Q: A tryptophan sits almost at the start of this target, a DUF2726 domain-containing protein from Paenibacillus.

The target reads: MWTLLSELLNQDDKYNNLIFTTQVYLKNLLNNTAKLNDEELSYVKHNSSVDFVIYYKLNKQPLLVIEVDGFSYHENNVQQSRRDVLKNGILKKYDLPLLRLATTGSNEEEKIKNELDKVLMGG

The starting 63-residue minibinder reads: SSEDRDLRFYIEFYRKKLENLREMLAEMERNGGKDPFYSYEELQEDYEHAERIYNALLRRAAQ

Computed backbone of the complex, before any changes:
Amino acid sequence: MWTLLSELLNQDDKYNNLIFTTQVYLKNLLNNTAKLNDEELSYVKHNSSVDFVIYYKLNKQPLLVIEVDGFSYHENNVQQSRRDVLKNGILKKYDLPLLRLATTGSNEEEKIKNELDKVLMGG
Amino acid sequence: SSEDRDLRFYIEFYRKKLENLREMLAEMERNGGKDPFYSYEELQEDYEHAERIYNALLRRAAQ
Repeated sequence: MWTLLSELLNQDDKYNNLIFTTQVYLKNLLNNTAKLNDEELSYVKHNSSVDFVIYYKLNKQPLLVIEVDGFSYHENNVQQSRRDVLKNGILKKYDLPLLRLATTGSNEEEKIKNELDKVLMGG
Repeated sequence: SSEDRDLRFYIEFYRKKLENLREMLAEMERNGGKDPFYSYEELQEDYEHAERIYNALLRRAAQ
């Protein structure tokens, strides 16, 4: 997984200034908490994570959040749905693009490249 | 091959996911088992689920 993303980011000069990390706490994606209501602030403090984040290397600006569906045991229950709504709403408030991948899918590398290129083109 | 990269991708992903879940469980234990969004049981079940998948992936890689 590190090797796959590392290879992907080394394939092309347009990715030179990018790094990635995995299992990132949602709170670490936010510059501040000013846009969060009390429930969202409590959620961020007691921490769900996102699966992957791609950043600009120099300023650590997050560019793309990647979530892989089907990795969670509690997927599709009421409490998970509530947590997903909070997470998605927070990401939207901070203008952080989200790519969802399926665990049974193919072409994960191509999908990541396409979304990353879209974000880099000013999208 | 693309199957080998996919397998390595999921093995490393689940390895890190297990590390994160262990840290969340340890933090919850230090906080008296309380969290408004998770129960200790729910996190433990998430850990055991991820562990089963990880072990299955390792067995596939050994074939």

What kind of evidence is there on how they meet?

A: Every structure and binding outcome here is computed, not measured. The starting design, our first lead, has no reliably modelled position on the target.

Q: Does E12D/K17R/E23H, in the binder's first helix, give better predicted affinity?

A: No, about equal affinity. Neither design docks convincingly, so there are no contacts to compare. The start remains the current lead.

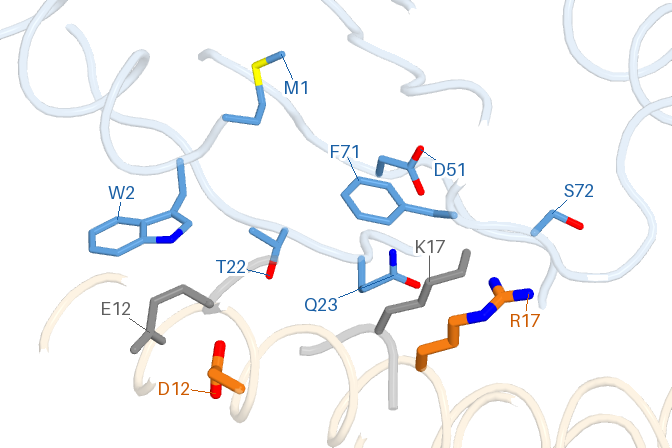
K17R and E12D near target W2, T22, Q23 and F71, with old side chains gray, new ones orange and target residues blue. Each close-up shows one of several predicted models, with close polar atoms joined by dashes; only those that persist from model to model count as bonds in the text.

Q: What's the predicted binding outcome of Y10M, in the same helix?

A: No meaningful shift. A pose emerges with the flexible methionine against target W2, but the mutant is not kept.

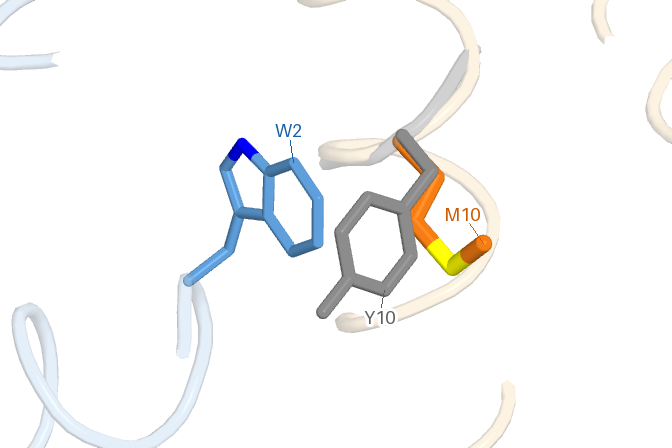
Y10M beside target W2, with the old binder laid onto the new pose.

Q: If you tried S2R/R5L/Y10M/E45R, what would you expect for binding?

A: A predicted improvement, making this the current lead. Binder R2 contacts target T3 and forms a salt bridge with E7, while M10 meets target W2 and L5 finds no steady partner. On the second helix, R45 pairs with target E75. The arginines suit those acidic partners, though no single change can be credited.

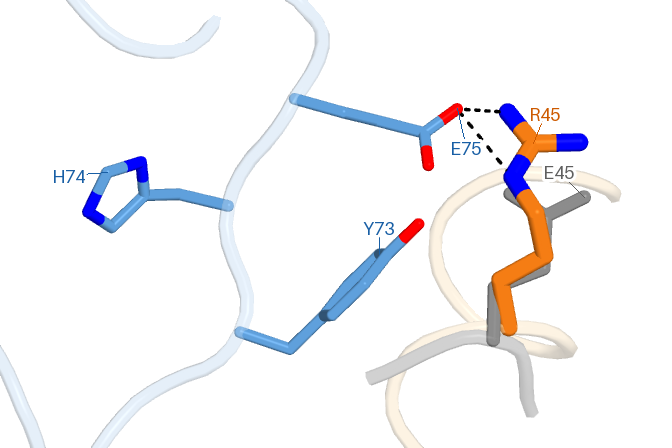
E45R near target Y73, H74 and E75.

Q: Does E48D, on the second helix, give better predicted affinity than the current lead?

A: No, about equal affinity, and it is set aside. Neither acid holds a contact with the target.

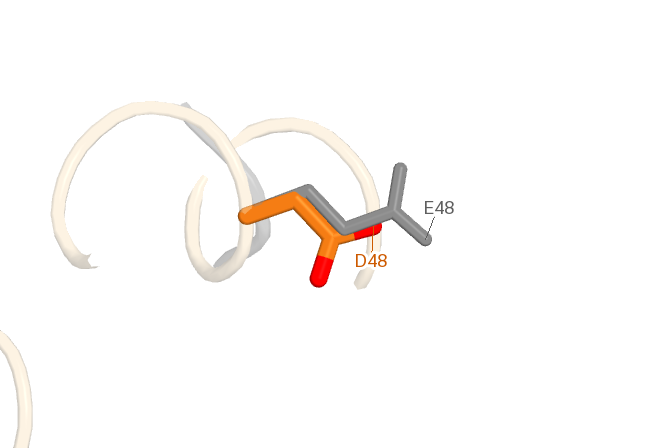
E48D, with no target residue close enough to draw.

Q: What's the modelled outcome of F9I/L18A/S39T?

A: Improved binding, and all three carry forward. Binder I9 lies against target W2, as the phenylalanine did. Position 18 has no steady partner either way, and loop position 39 loses a faint touch on target Q79. These contacts don't explain the gain.

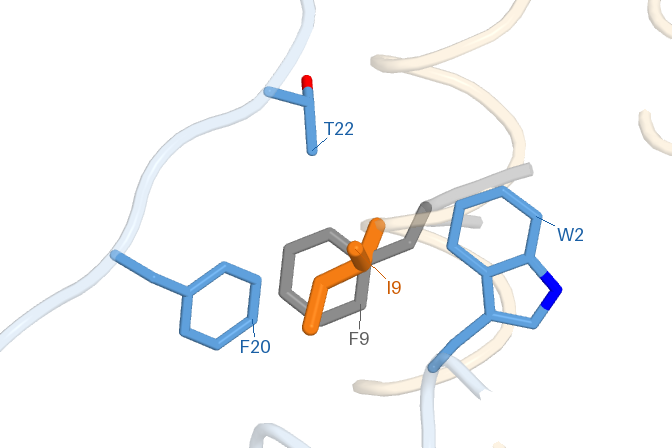
F9I near target W2, F20 and T22.

Q: If you tried D6A in the first helix, what would you anticipate?

A: An improvement in predicted binding, so it is kept. The aspartate hydrogen-bonds to target T3, whereas alanine only grazes W2 and T3, and binder H49 also loses target Y73. Removing a charge beside the tryptophan, or alanine's preference for helices, may outweigh those losses.

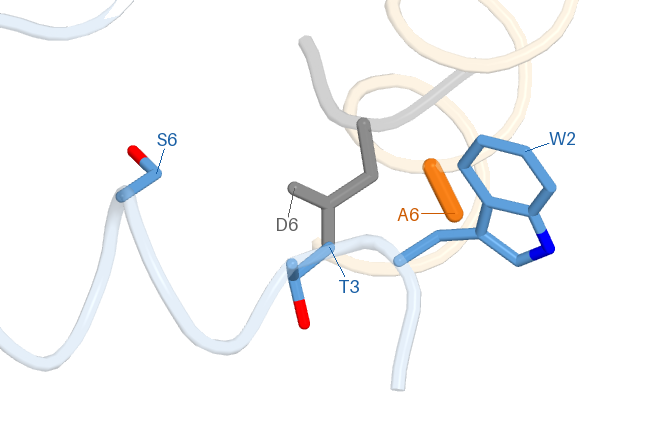
D6A near target W2, T3 and S6.

Q: Does R2K/K16H/Y38W give better predicted affinity?

A: No, poorer affinity, so the current lead stands. Binder K2 keeps the salt bridge to target E7. H16 bonds to target T22 and Q23 but loses lysine's bond to T21. In the loop, W38 keeps target R83 but trades H46 for Y43 and S48, and binder M24 loses H46 too. Any of these changes could be responsible.

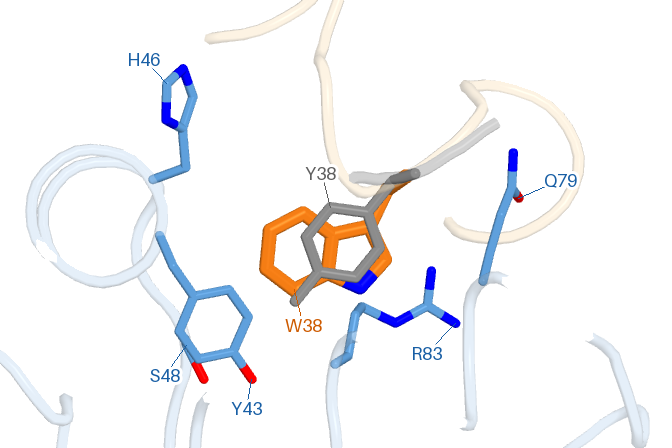
Y38W near target Y43, H46, S48 and R83.

Q: What's the predicted outcome of R45V?

A: A reduction in binding, and arginine stays. Valine still rests against target Y73 but cannot pair with E75. Despite new contacts elsewhere, that salt bridge seems to matter.

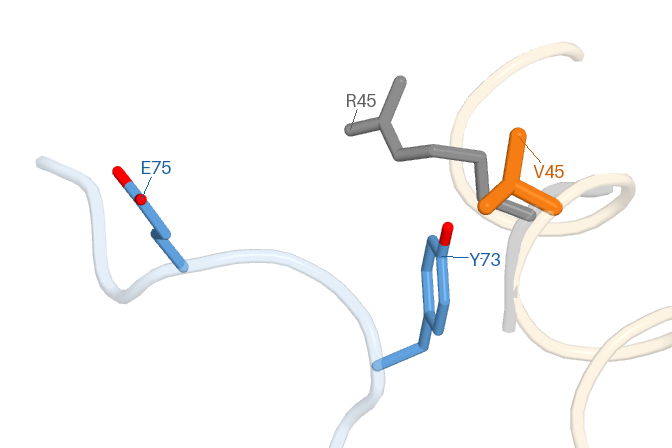
R45V beside target Y73 and E75.

Q: If you tried F13Y in the first helix, what would you expect?

A: Essentially no change in predicted binding, so F13 stays. Its ring nests among target W2, T22, Q23, D51, F52 and F71. Tyrosine adds hydrogen bonds to Q23 and D51 but loses F52, apparently an even trade.

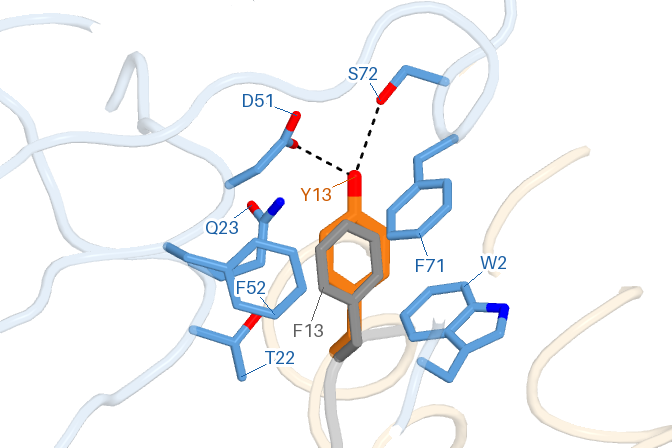
F13Y among target W2, T22, Q23, D51, F52 and F71.

Q: Does E12D alone give better modelled affinity?

A: No, about equal affinity. The shorter acid turns a glancing contact with target T22 into a hydrogen bond, and binder H49 regains target Y73, but the mutant is not adopted.

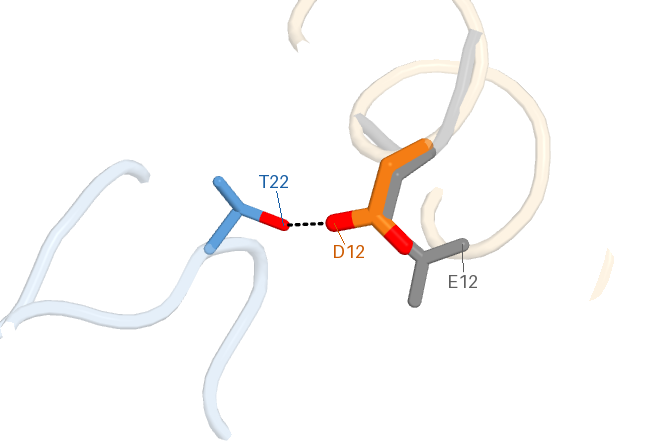
E12D beside target T22.

Q: What's the predicted binding outcome of H49E, on the second helix?

A: No meaningful shift, and histidine stays. It only brushes target F71, and glutamate has no steady partner, so little seems to be at stake.

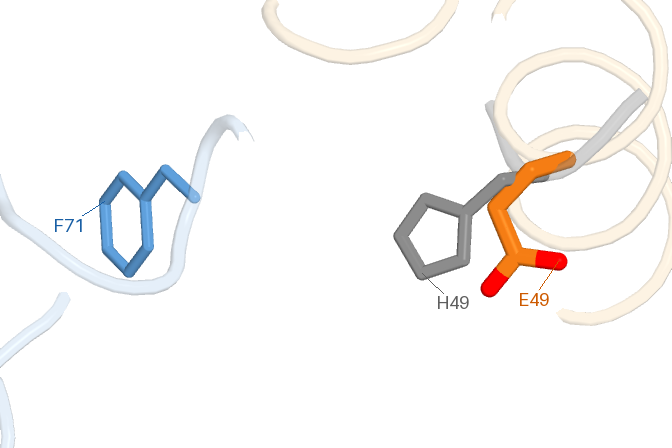
H49E near target F71.

Q: If you tried F13M/Y14H/R45K/D46L, what would you anticipate?

A: A steep decline in predicted binding, with no dependable pose left, so it is dropped. Binder F13 and Y14 both meet target W2 in the current lead, while R45 and, faintly, D46 meet target Y73. Replacing both rings is a plausible cause, but the four changes are not separated.

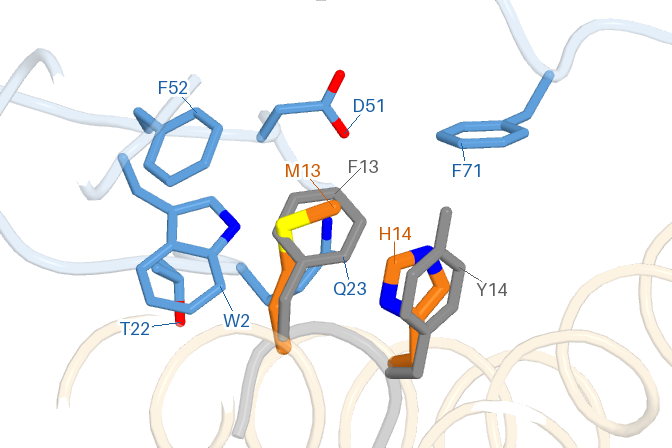
F13M and Y14H near target W2, Q23, F52 and F71.

Q: Does F37R, in the binder's loop, give better predicted affinity?

A: No, far poorer affinity, and it is discarded. Phenylalanine lies against target E39, S42, Y43, H46, R82, R83 and L86, and its backbone bonds to R83. Arginine holds none of these, perhaps because its charge is unwelcome beside the target's arginines. The pose shifts, and binder R2, L5 and M10 lose contacts too.

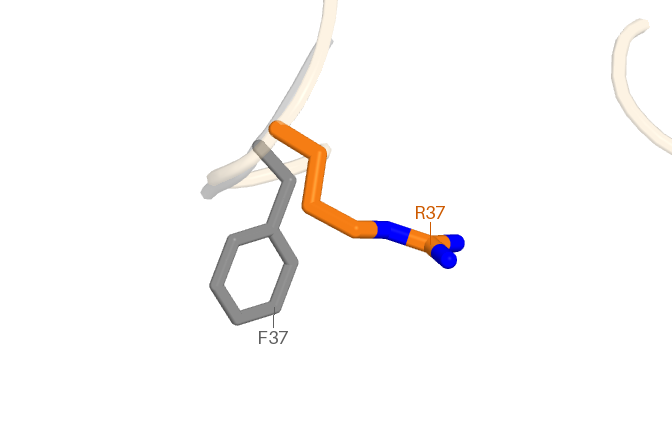
F37R, with the old binder laid onto the new pose and no target residue close enough to draw.

Q: What's the modelled binding outcome of D46M, on the second helix?

A: An improvement, giving a new current lead. Aspartate hardly reaches target Y73, whereas methionine settles against it, joined by binder H49. A long nonpolar side chain probably suits that ring better than a short acid.

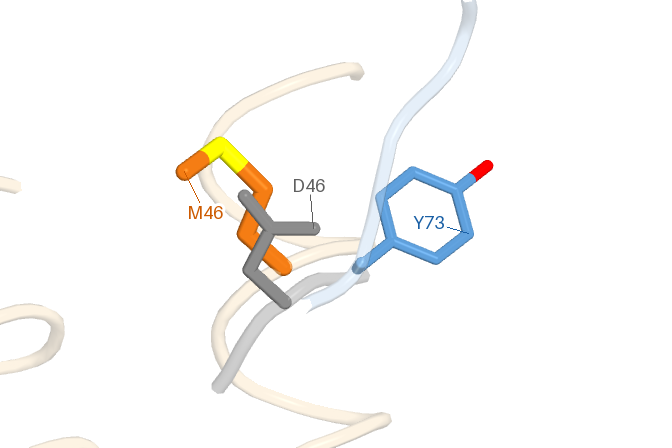
D46M beside target Y73.

Q: If you tried F13L, what would you expect?

A: A large decline in predicted binding, so F13 stays. Leucine keeps target Q23, F52 and F71 but loses W2, T22 and D51. Binder Y14 also loses W2, and K16 its bond to target T21. Since tyrosine is tolerated, this pocket seems to need a broad aromatic ring.

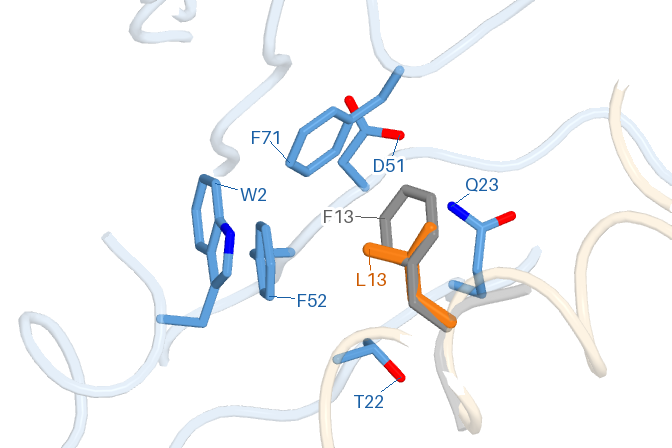
F13L among target W2, T22, Q23, D51, F52 and F71.

Q: Does R2H/E23M/H49Y give better predicted affinity?

A: No, poorer affinity, and it is left behind. Binder H2 swaps the salt bridge with target E7 for a hydrogen bond. M23, on the first helix, cannot make glutamate's bonds to target Y25 and N47. Y49 adds target S72 to Y73, but binder F13 and Y14 lose W2. The blame can't be assigned to one change.

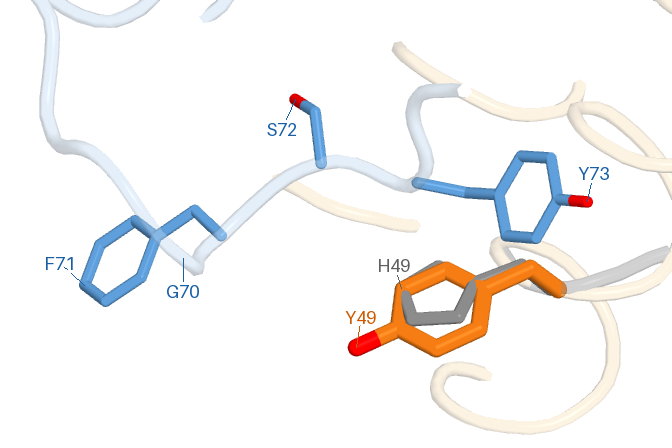
H49Y near target F71, S72 and Y73.

Q: What's the predicted outcome of M24E/F37M/E42L?

A: A large reduction in binding, so the current lead holds. Binder E24 still meets target H46 and N47, but M37 loses S42, H46 and R83 packing, keeping the backbone bond. On the second helix, L42 removes an acid close to target E75 and touches Y73, yet gives up a salt bridge to R83. Binder F13 and Y14 again lose W2. Several losses may add up.

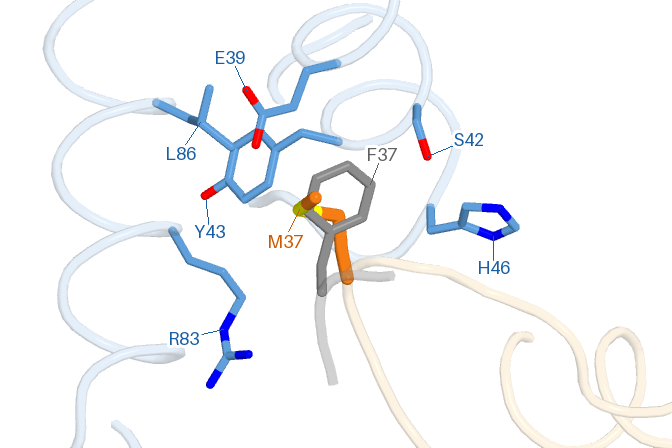
F37M among target E39, S42, Y43, H46, R83 and L86.

Q: If you tried L5F/E23K/Y38T, what would you anticipate?

A: A sharp decline in predicted binding, and it is not kept. Binder position 5 moves from target T3 to S6. K23 loses glutamate's bonds to target Y25 and N47, and the small T38 only skims H46, Q79 and R83, where tyrosine sat against H46 and R83. Both losses plausibly contribute.

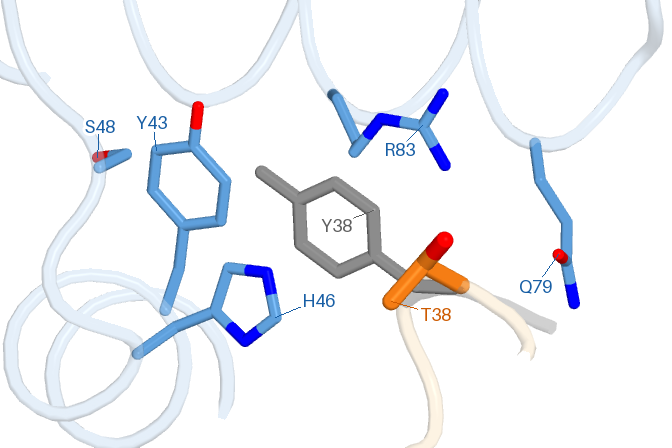
Y38T near target H46, Q79 and R83.

Q: Which design comes out best overall?

A: The one carrying S2R/R5L/D6A/F9I/Y10M/L18A/S39T/E45R/D46M. It has a confidently modelled interface and far better predicted binding than the start.

Its sequence is: SREDLALRIMIEFYRKKAENLREMLAEMERNGGKDPFYTYEELQRMYEHAERIYNALLRRAAQ

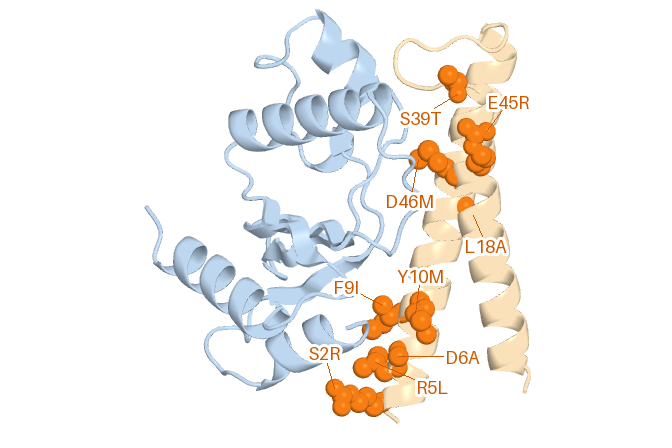
The final complex, with the target pale blue, the binder pale orange and side chains that differ from the start as orange spheres.

Q: What does this target want from a binder?

A: The predictions favor two aromatic anchors. One is phenylalanine or tyrosine at binder 13, with I9, M10 and Y14 joining it around target W2. The other is binder F37, against target Y43, H46, R83 and L86. They also favor alanine at binder 6, methionine at 46 against target Y73, and arginine at 45 to pair with target E75.

Binder R2, K16, E23, Y38 and E42 look worth keeping, though the evidence comes from combined changes. Binder positions 12, 48 and 49 tolerate the acids tried. The predictions argue against leucine at 13, arginine at 37 and giving up the salt bridge at 45.